Editing a minibinder against a Pseudomonadota transposase

The surface covered by the binder was a mixed one, made of several helices and the loops between them, with aromatic and aliphatic side chains lying among charged ones. It belonged to a transposase from Pseudomonadota, possibly a single domain of that protein, and the binder was a 77-residue design with three helices. All the structures and binding effects described here were computed, and none was measured.

Target sequence: MTEFTPRLFATDAEIVHLGEGLLACSLAKEEWTHEAHLAACLYLVAERPDVDVDAEIAGLISRFNESVGGVNDDKGGYHDTITRAYVAGVRLFLAQTGETGLVERVNGLLRSRVGRRDWPLGFYSRELLFSVPARRGFVPPDRAPLPLGADESAC

Starting binder sequence: MSDLGLTEEEKIMADMIRERALEVAGETLSDEDVEVILVAYYTELSHMVRNYSEKEKEEILEEAIREQLERKREELQ

Predicted structure:
Amino acid sequence: MTEFTPRLFATDAEIVHLGEGLLACSLAKEEWTHEAHLAACLYLVAERPDVDVDAEIAGLISRFNESVGGVNDDKGGYHDTITRAYVAGVRLFLAQTGETGLVERVNGLLRSRVGRRDWPLGFYSRELLFSVPARRGFVPPDRAPLPLGADESAC
Amino acid sequence: MSDLGLTEEEKIMADMIRERALEVAGETLSDEDVEVILVAYYTELSHMVRNYSEKEKEEILEEAIREQLERKREELQ
Repeated sequence: MTEFTPRLFATDAEIVHLGEGLLACSLAKEEWTHEAHLAACLYLVAERPDVDVDAEIAGLISRFNESVGGVNDDKGGYHDTITRAYVAGVRLFLAQTGETGLVERVNGLLRSRVGRRDWPLGFYSRELLFSVPARRGFVPPDRAPLPLGADESAC
Repeated sequence: MSDLGLTEEEKIMADMIRERALEVAGETLSDEDVEVILVAYYTELSHMVRNYSEKEKEEILEEAIREQLERKREELQ
């Protein structure tokens, strides 16, 4: 295909598999695409309110990366600020979407601005995003506030 | 091309991005386009494990370039 098209999902079961597989640390390396990351994040926010995503997402992704032979360090692997920018975007999308079905919401997210790989650039300069502090932990945005107050401490 | 405040590694990638966009689409990229593509490329790598082959990295980069070029095309409509 010569034009870019997001890889969309066909069924709710695919989304459940990705979200539950992340929780169980049972996913294969090849399953963890950009689209899968967003699908799992939306699933946890929308379908697993018993999971404190803000508290747990760093550990879930870091553990997955290590389980498939990846490394989490200052130059690669888990990126806290990027991850939380996407969590904020997922929450914004869910607050605004008219879709009620699980796969429909994920595919809607993937087609939206939030599904773009450059989503964090709306809030962060490249220099800040690529910094070690932004990877190791959450830093406040330097371009625009994250949606729904996500760049502030939980109230 | 003005200074984007790039590291040496990022300058190499930016040059490659500009060359590839010209090769595949005949497009000259603005500094803003290059920045978006760089961020998209590195965001993809942060979602996936580092253990990519060089071919896989090239495919990820080309996808990021095509995504930005498609976005520009939509803006002209």

In the starting model, helix 2 made most of the contacts, running from the target's L121, R126 and F130 past R117 to H34, H37 and Y86. The loop after it lay against the target's N65 to D73 stretch, while helix 1 reached R126 and helix 3 reached F4, R116 and D118. Each trial edited the running best and was compared with it. Edits always refer to binder residues.

Trial 1 was A40M+R50T. A40, in helix 2, touched the target's R117, while R50, in the following loop, rested on V71 and formed a salt bridge with D73. The pair made predicted binding stronger and was carried forward. M40 reached the target's D118 as well as R117, and T50 exchanged the arginine's contacts for a backbone hydrogen bond to N65. The binder's S46 also picked up the target's H79 and R135. The longer methionine may have filled space that alanine left empty, but neither edit was tested alone.

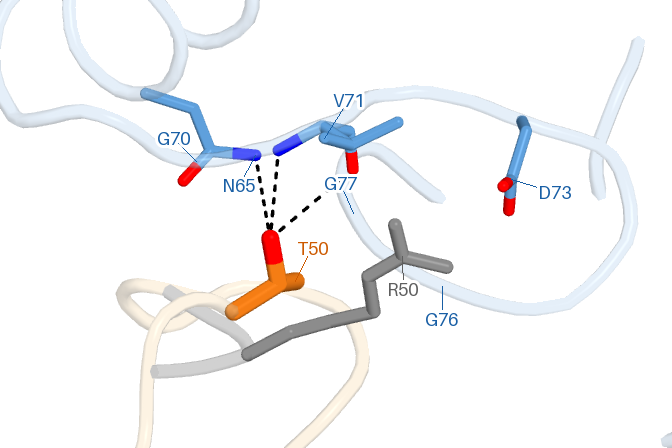
R50T near the target's N65, V71 and D73, with the old side chain gray, the new one orange and target residues blue, as in all the close-ups. Dashes in these pictures mark polar contacts in a single prediction; only those that persist from model to model count as bonds in the text.

Trial 2 was Y42L. This helix 2 tyrosine lay against the target's H79, I82 and F130 and hydrogen-bonded to R135. With Y42L, the binder was expected to bind less tightly, so tyrosine stayed. Leucine held on to F130 alone, probably because it has neither the reach of the ring nor a hydroxyl to offer the arginine.

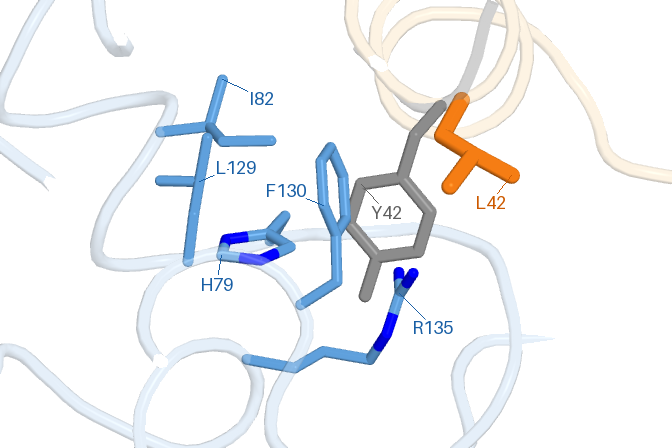
Y42L with the target's H79, I82, F130 and R135.

Trial 3 was L6I+M48F. L6, in the loop before helix 1, touched the target's R126, and M48, just past helix 2, touched W32 and T33. The variant showed essentially unchanged predicted binding and was not kept. It settled into a different pose, however, with I6 grazing the target's V71 and F48 finding no consistent partner, so it said little about either position in the original arrangement.

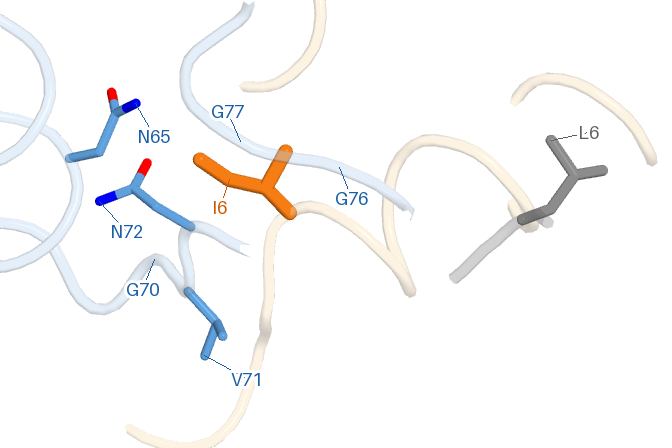
L6I near the target's G70, V71 and N72, with the old binder laid onto the new pose.

Trial 4 was E63A, at a helix 3 glutamate that only brushed the target's F4 and R117. The edited binder outperformed the running best in the prediction and replaced it. A63 sat against the target's F4, and the binder's M40 and E44 now met that ring too. Removing a long, charged side chain probably let the phenylalanine settle between helices 2 and 3. The gain came even though the salt bridge from the binder's E35 to the target's R126 dropped out.

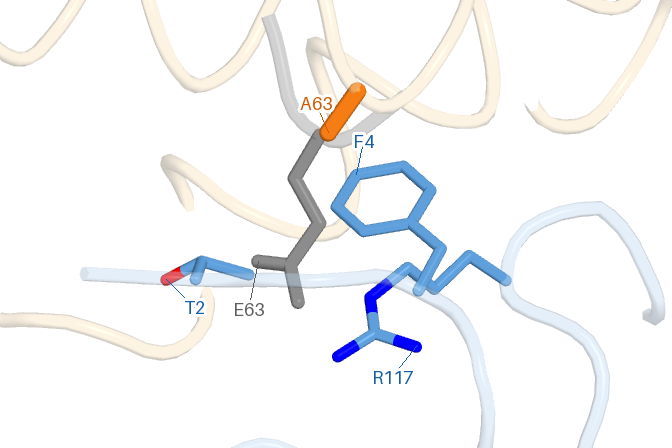
E63A with the target's T2, F4 and R117.

Trial 5 was E70R, further along helix 3, where the glutamate had no lasting contact with the target. The model made this a probable improvement, and it was carried forward. R70 itself only skimmed the target's T5. Elsewhere, the binder's E35 regained its salt bridge with R126, and H47 came against Y86. The charge reversal may have acted indirectly, since the arginine's own contact hardly explained the result.

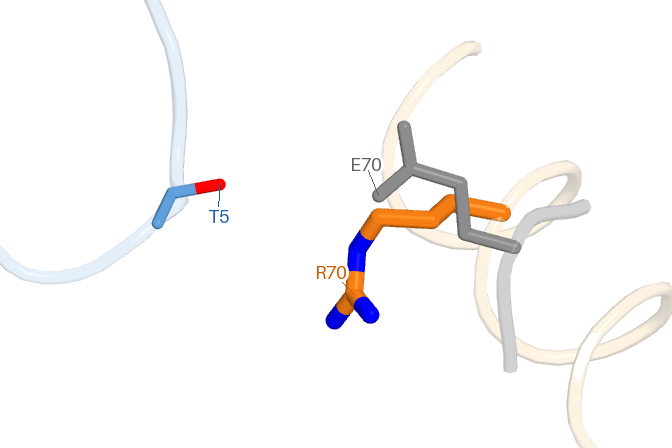
E70R beside the target's T5.

Trial 6 was L38F+Y42I+A64I+R70M. In helix 2, L38 touched the target's R126 and F130, and Y42 touched F130. In helix 3, A64 lay on the target's F4 and R70 skimmed T5. These edits made predicted binding far weaker and were discarded. The model could not place the binder reliably, so there were no new contacts to read. Crowding at positions 38 and 64 or loss of the tyrosine could each have contributed.

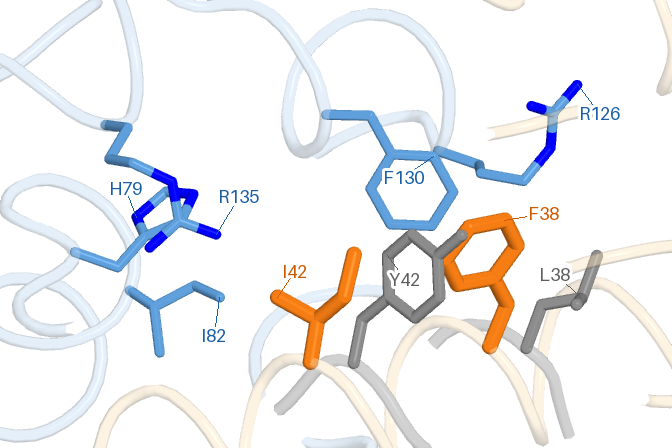
Y42I and L38F with the target's H79, I82, R126, F130 and R135.

Trial 7 was V39I. This helix 2 valine was surrounded by the target's D118, L121, R126 and F130. With V39I, the binder was expected to bind far less tightly, and valine was retained. Isoleucine kept all those neighbors and added L129, so a longer list of contacts did not mean a better predicted fit. Most likely valine already filled the site, and even an extra methylene strained the packing.

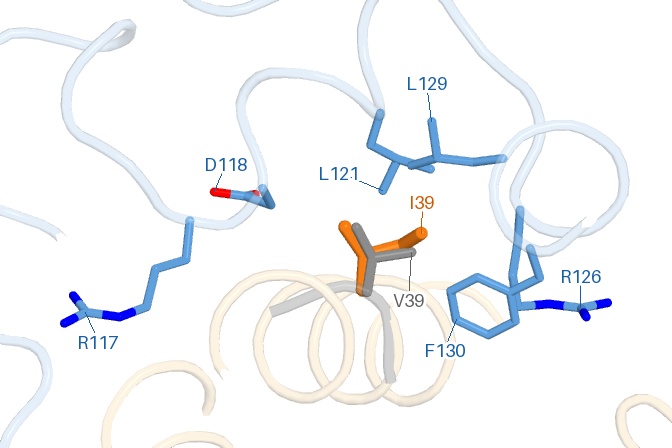
V39I among the target's D118, L121, R126, L129 and F130.

Trial 8 was H47N+N51Q. H47, at the end of helix 2, rested on the target's H34, H37 and Y86, with a hydrogen bond to H37 and another from its backbone to W32. N51, in the next loop, hydrogen-bonded to the backbone of the target's G69. The variant showed poorer predicted binding and was dropped. N47 left the aromatic cluster for a hydrogen bond to R135, and Q51 had no regular partner. Losing either the ring packing or the loop's hydrogen bond could account for the decline.

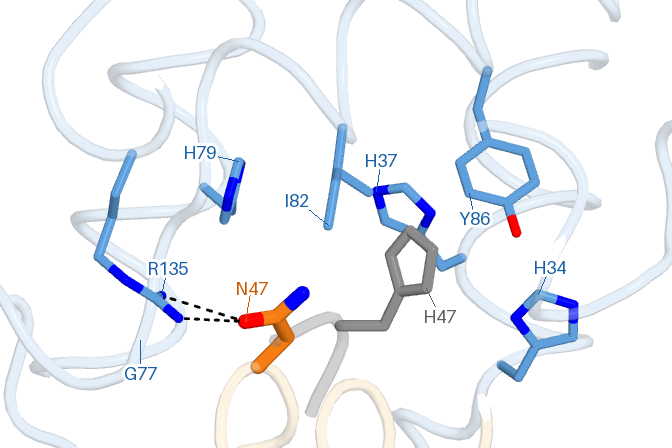
H47N with the target's H34, H37, Y86 and R135.

Trial 9 was L29F+E44D+N51K+A63E. L29 was a loop residue clear of the target, E44 touched the target's F4 and formed a salt bridge with R117, N51 bonded to G69, and A63 lay against T2, E3 and F4. In the prediction, this binder fell far short of the running best and was set aside. The pose changed: D44 kept the salt bridge but lost F4, K51 met the target's K29, and neither F29 nor E63 engaged the target. The loss fitted trial 4's preference for alanine at 63, although the other edits and the altered pose prevented a firm attribution.

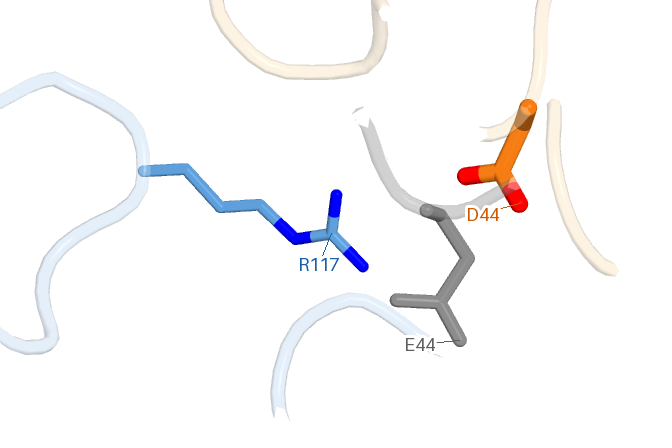
E44D beside the target's R117, with the old binder laid onto the new pose.

Trial 10 was Y42W. In the running best at this point, the tyrosine's only steady partner was the target's F130. Tryptophan was computed to be a probable impairment and was not adopted. It still touched F130, but the binder's L6, E10 and T43 lost their packing against the target's R126, F130 and Y86, respectively. The bulkier ring may have disturbed how the binder sat. With leucine also disfavored, the site appeared to prefer tyrosine's particular shape and perhaps its hydroxyl.

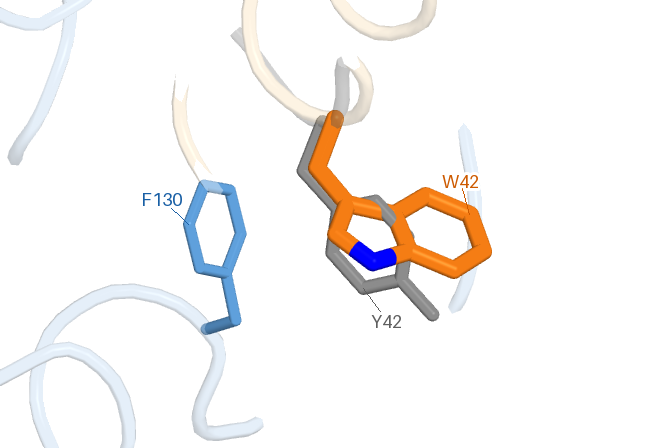
Y42W against the target's F130.

Trial 11 was V39M+R71E. V39 sat among the target's D118, L121, R126 and F130, while R71, in helix 3, formed a salt bridge with D118 and lay against the like-charged R116. The pair made modelled binding much weaker and was rejected. E71 paired with R116 instead of D118. M39 reached the target's P120 and L129 but lost R126, as did the binder's L6 and E35. Overfilling the valine's site would agree with trial 7, though the charge reversal may also have cost something.

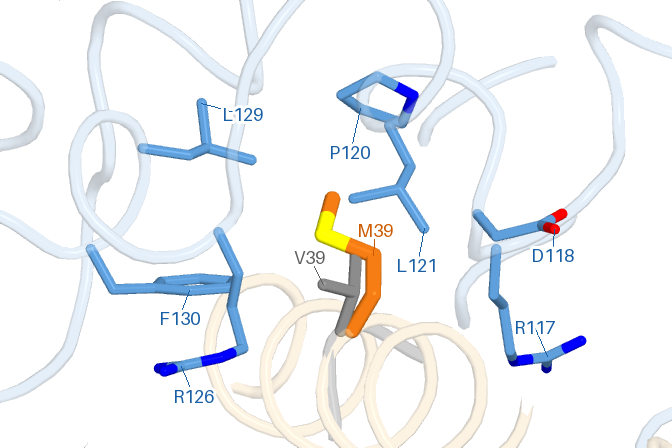
V39M among the target's D118, P120, L121, R126, L129 and F130.

Trial 12 was G5D+H47F+T50N+I60K. G5, near the binder's N-terminus, brushed the target's R126 and E127, and H47 sat against H34, H37 and Y86. T50 had no stable contact in this model, and I60, in helix 3, touched the target's F4. With these edits, the binder was expected to bind about as tightly, and the running best stood. F47 kept the aromatic neighbors and added I82, giving up the hydrogen bond to H37, while N50 bonded to the backbone of V71. D5 came near the like-charged E127, and K60 only grazed F4. Gains and losses may have cancelled.

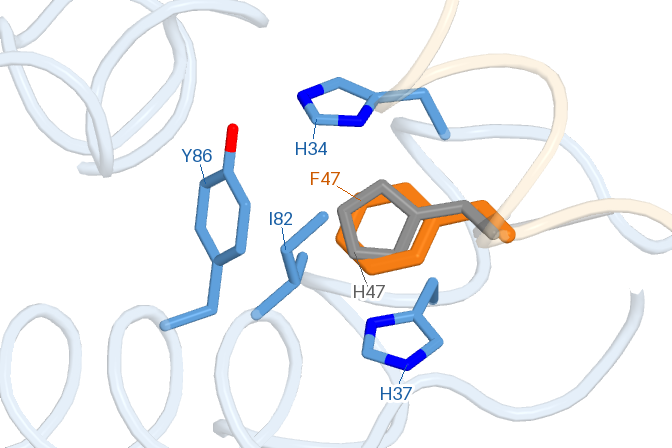
H47F with the target's H34, H37, I82 and Y86.

Trial 13 was G5N+E8P+M48R+V49P. G5 brushed the target's R126 and E127, and E8, in helix 1, was out of contact. In the loop after helix 2, M48 touched the target's T33 and V49 touched F64. The variant showed better predicted binding and became the running best. N5 and P8 changed little at the interface, R48 skimmed the target's T2, and P49 rested on V68. The unedited N51 gained packing and hydrogen bonds with the target's K29. Proline restricts the backbone and may have set the loop in a favorable shape, but no edit was isolated.

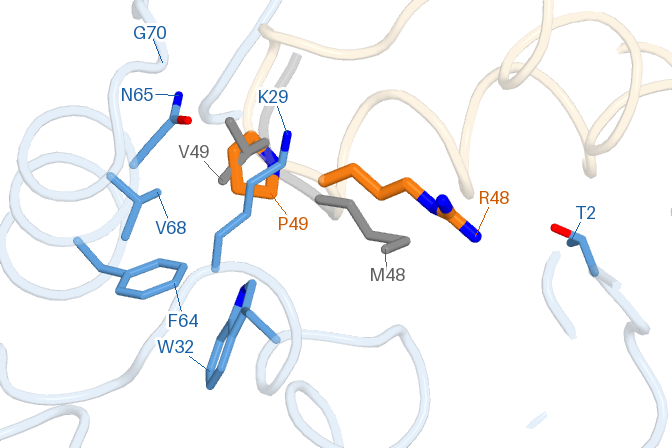
V49P and M48R with the target's T2, K29, F64 and V68.

Trial 14 tried Y42L on this new background, where the tyrosine again touched the target's H79, I82 and F130 and bonded to R135. The binder was predicted to underperform the running best, and the edit was dropped. As in trial 2, leucine kept only F130, which strengthened the case that the tyrosine's reach mattered.

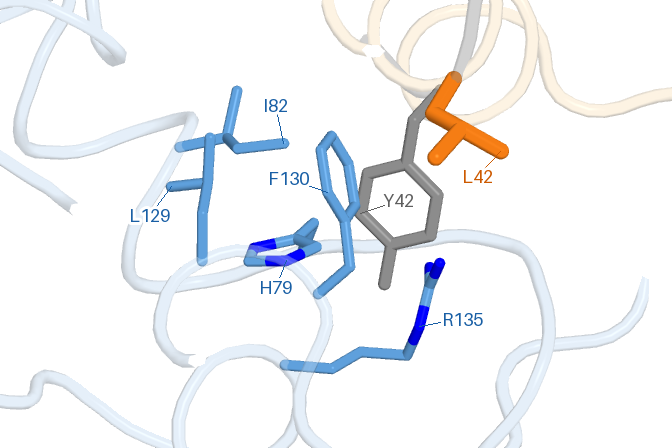
Y42L with the target's H79, I82, L129, F130 and R135.

Trial 15 was Y42L+H47F. Y42 had those same partners, and H47 lay against the target's H34, H37 and Y86, now hydrogen-bonding to H34. The combination was a probable impairment in the model and was not kept. L42 again touched only F130, while F47 added I82 and lost the hydrogen bond. Since Y42L alone had lowered predicted binding, it was the likely cause, and phenylalanine did not make up for it.

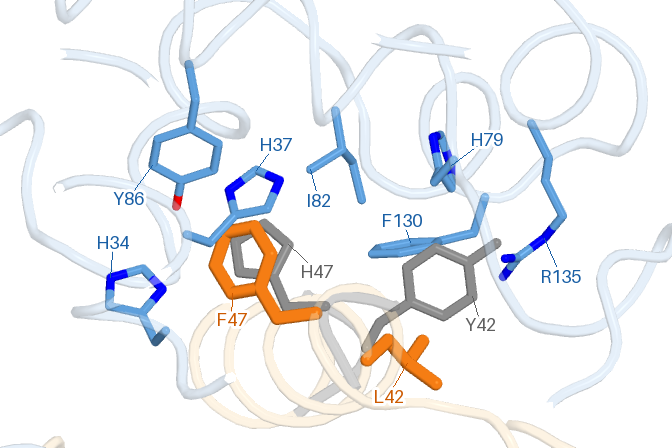
H47F and Y42L with the target's H34, H37, H79, I82, Y86, F130 and R135.

Trial 16 was E27V+H47F, pairing a loop glutamate that had no target partner with the histidine that met H34, H37 and Y86. The edits made no appreciable difference to predicted binding and were not carried forward. V27 stayed clear of the target, and F47 kept the histidine's neighbors without its hydrogen bond. This suggested that ring packing mattered more than that bond at position 47.

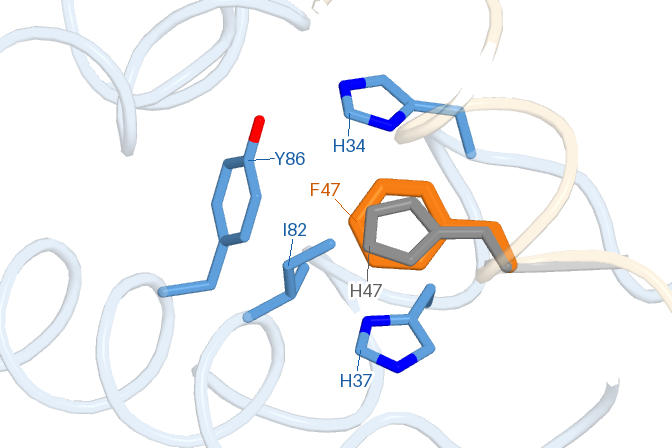
H47F with the target's H34, H37, I82 and Y86.

Trial 17 was M1L, at the binder's N-terminus, where methionine made no sustained contact. With M1L, the binder was expected to bind just about as tightly, so methionine stayed. Leucine was no more engaged, as one might expect for a conservative swap away from the interface.

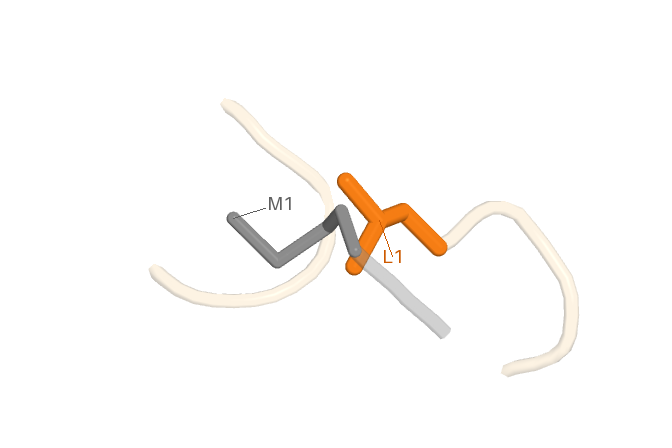
M1L, with no target residue close enough to be drawn.

Trial 18 was L38V+Y42W+E44R+N51D. L38 touched the target's R126, and Y42 met H79, I82, F130 and R135. E44 touched F4 and paired with R117, while N51 bonded to K29 and the backbone of V68. The variant showed far poorer predicted binding and was discarded. No trustworthy pose emerged. Y42W had already been unfavorable alone, and E44R would put a positive charge where a salt bridge to R117 had been, but the individual effects could not be separated.

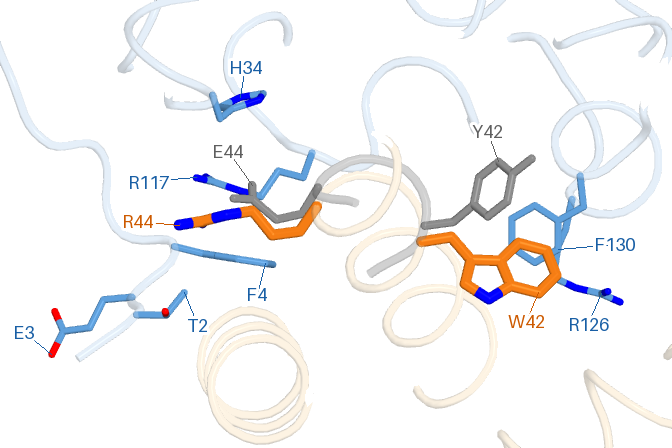
Y42W and E44R near the target's F4, R117 and F130, with the variant laid onto the earlier design's pose.

The best design overall came from trial 13 and carried G5N+E8P+A40M+M48R+V49P+R50T+E63A+E70R. It was predicted to bind far better than the starting design, and its interface was modelled with confidence.

Final binder sequence: MSDLNLTPEEKIMADMIRERALEVAGETLSDEDVEVILVMYYTELSHRPTNYSEKEKEEILEAAIREQLRRKREELQ

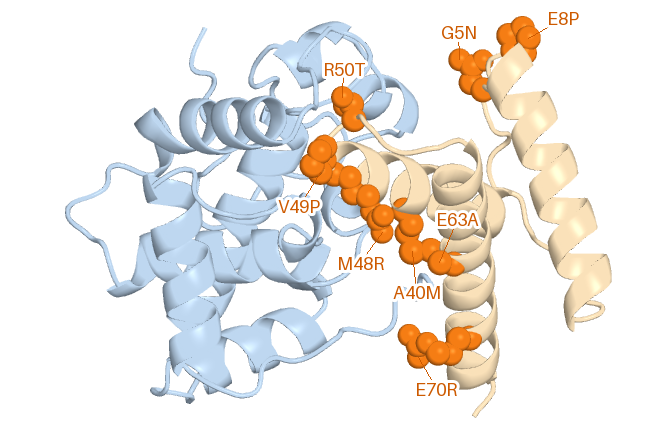
The whole final complex, with the target pale blue, the binder pale orange and the side chains that differ from the start shown as orange spheres.

For this target, the predictions favored a closely fitted helix 2. Position 39 wanted valine, tucked among the target's D118, L121, R126 and F130. Position 42 wanted tyrosine, which could span H79, I82 and F130 and bond to R135. Position 47 appeared to want a ring against the target's H34, H37 and Y86, with histidine or phenylalanine serving. Around the target's F4, the predictions favored alanine at 63, flanked in the best design by the binder's M40, E44, I60, A64 and E67. They also favored arginine over glutamate at 70, for unclear reasons.

The best design held the target's arginines with acidic side chains, E10 and E35 at R126, E35 at R143 and E44 at R117, and its T43 bonded to the backbone of R117. Its R71 paired with the target's D118, and its P49, T50 and N51 loop met K29, V68 and V71. These features were either unedited or changed only in groups, so their individual worth remained uncertain. The predictions argued most clearly against enlarging position 39, putting leucine or tryptophan at 42, and leaving a glutamate at 63 beside the target's F4.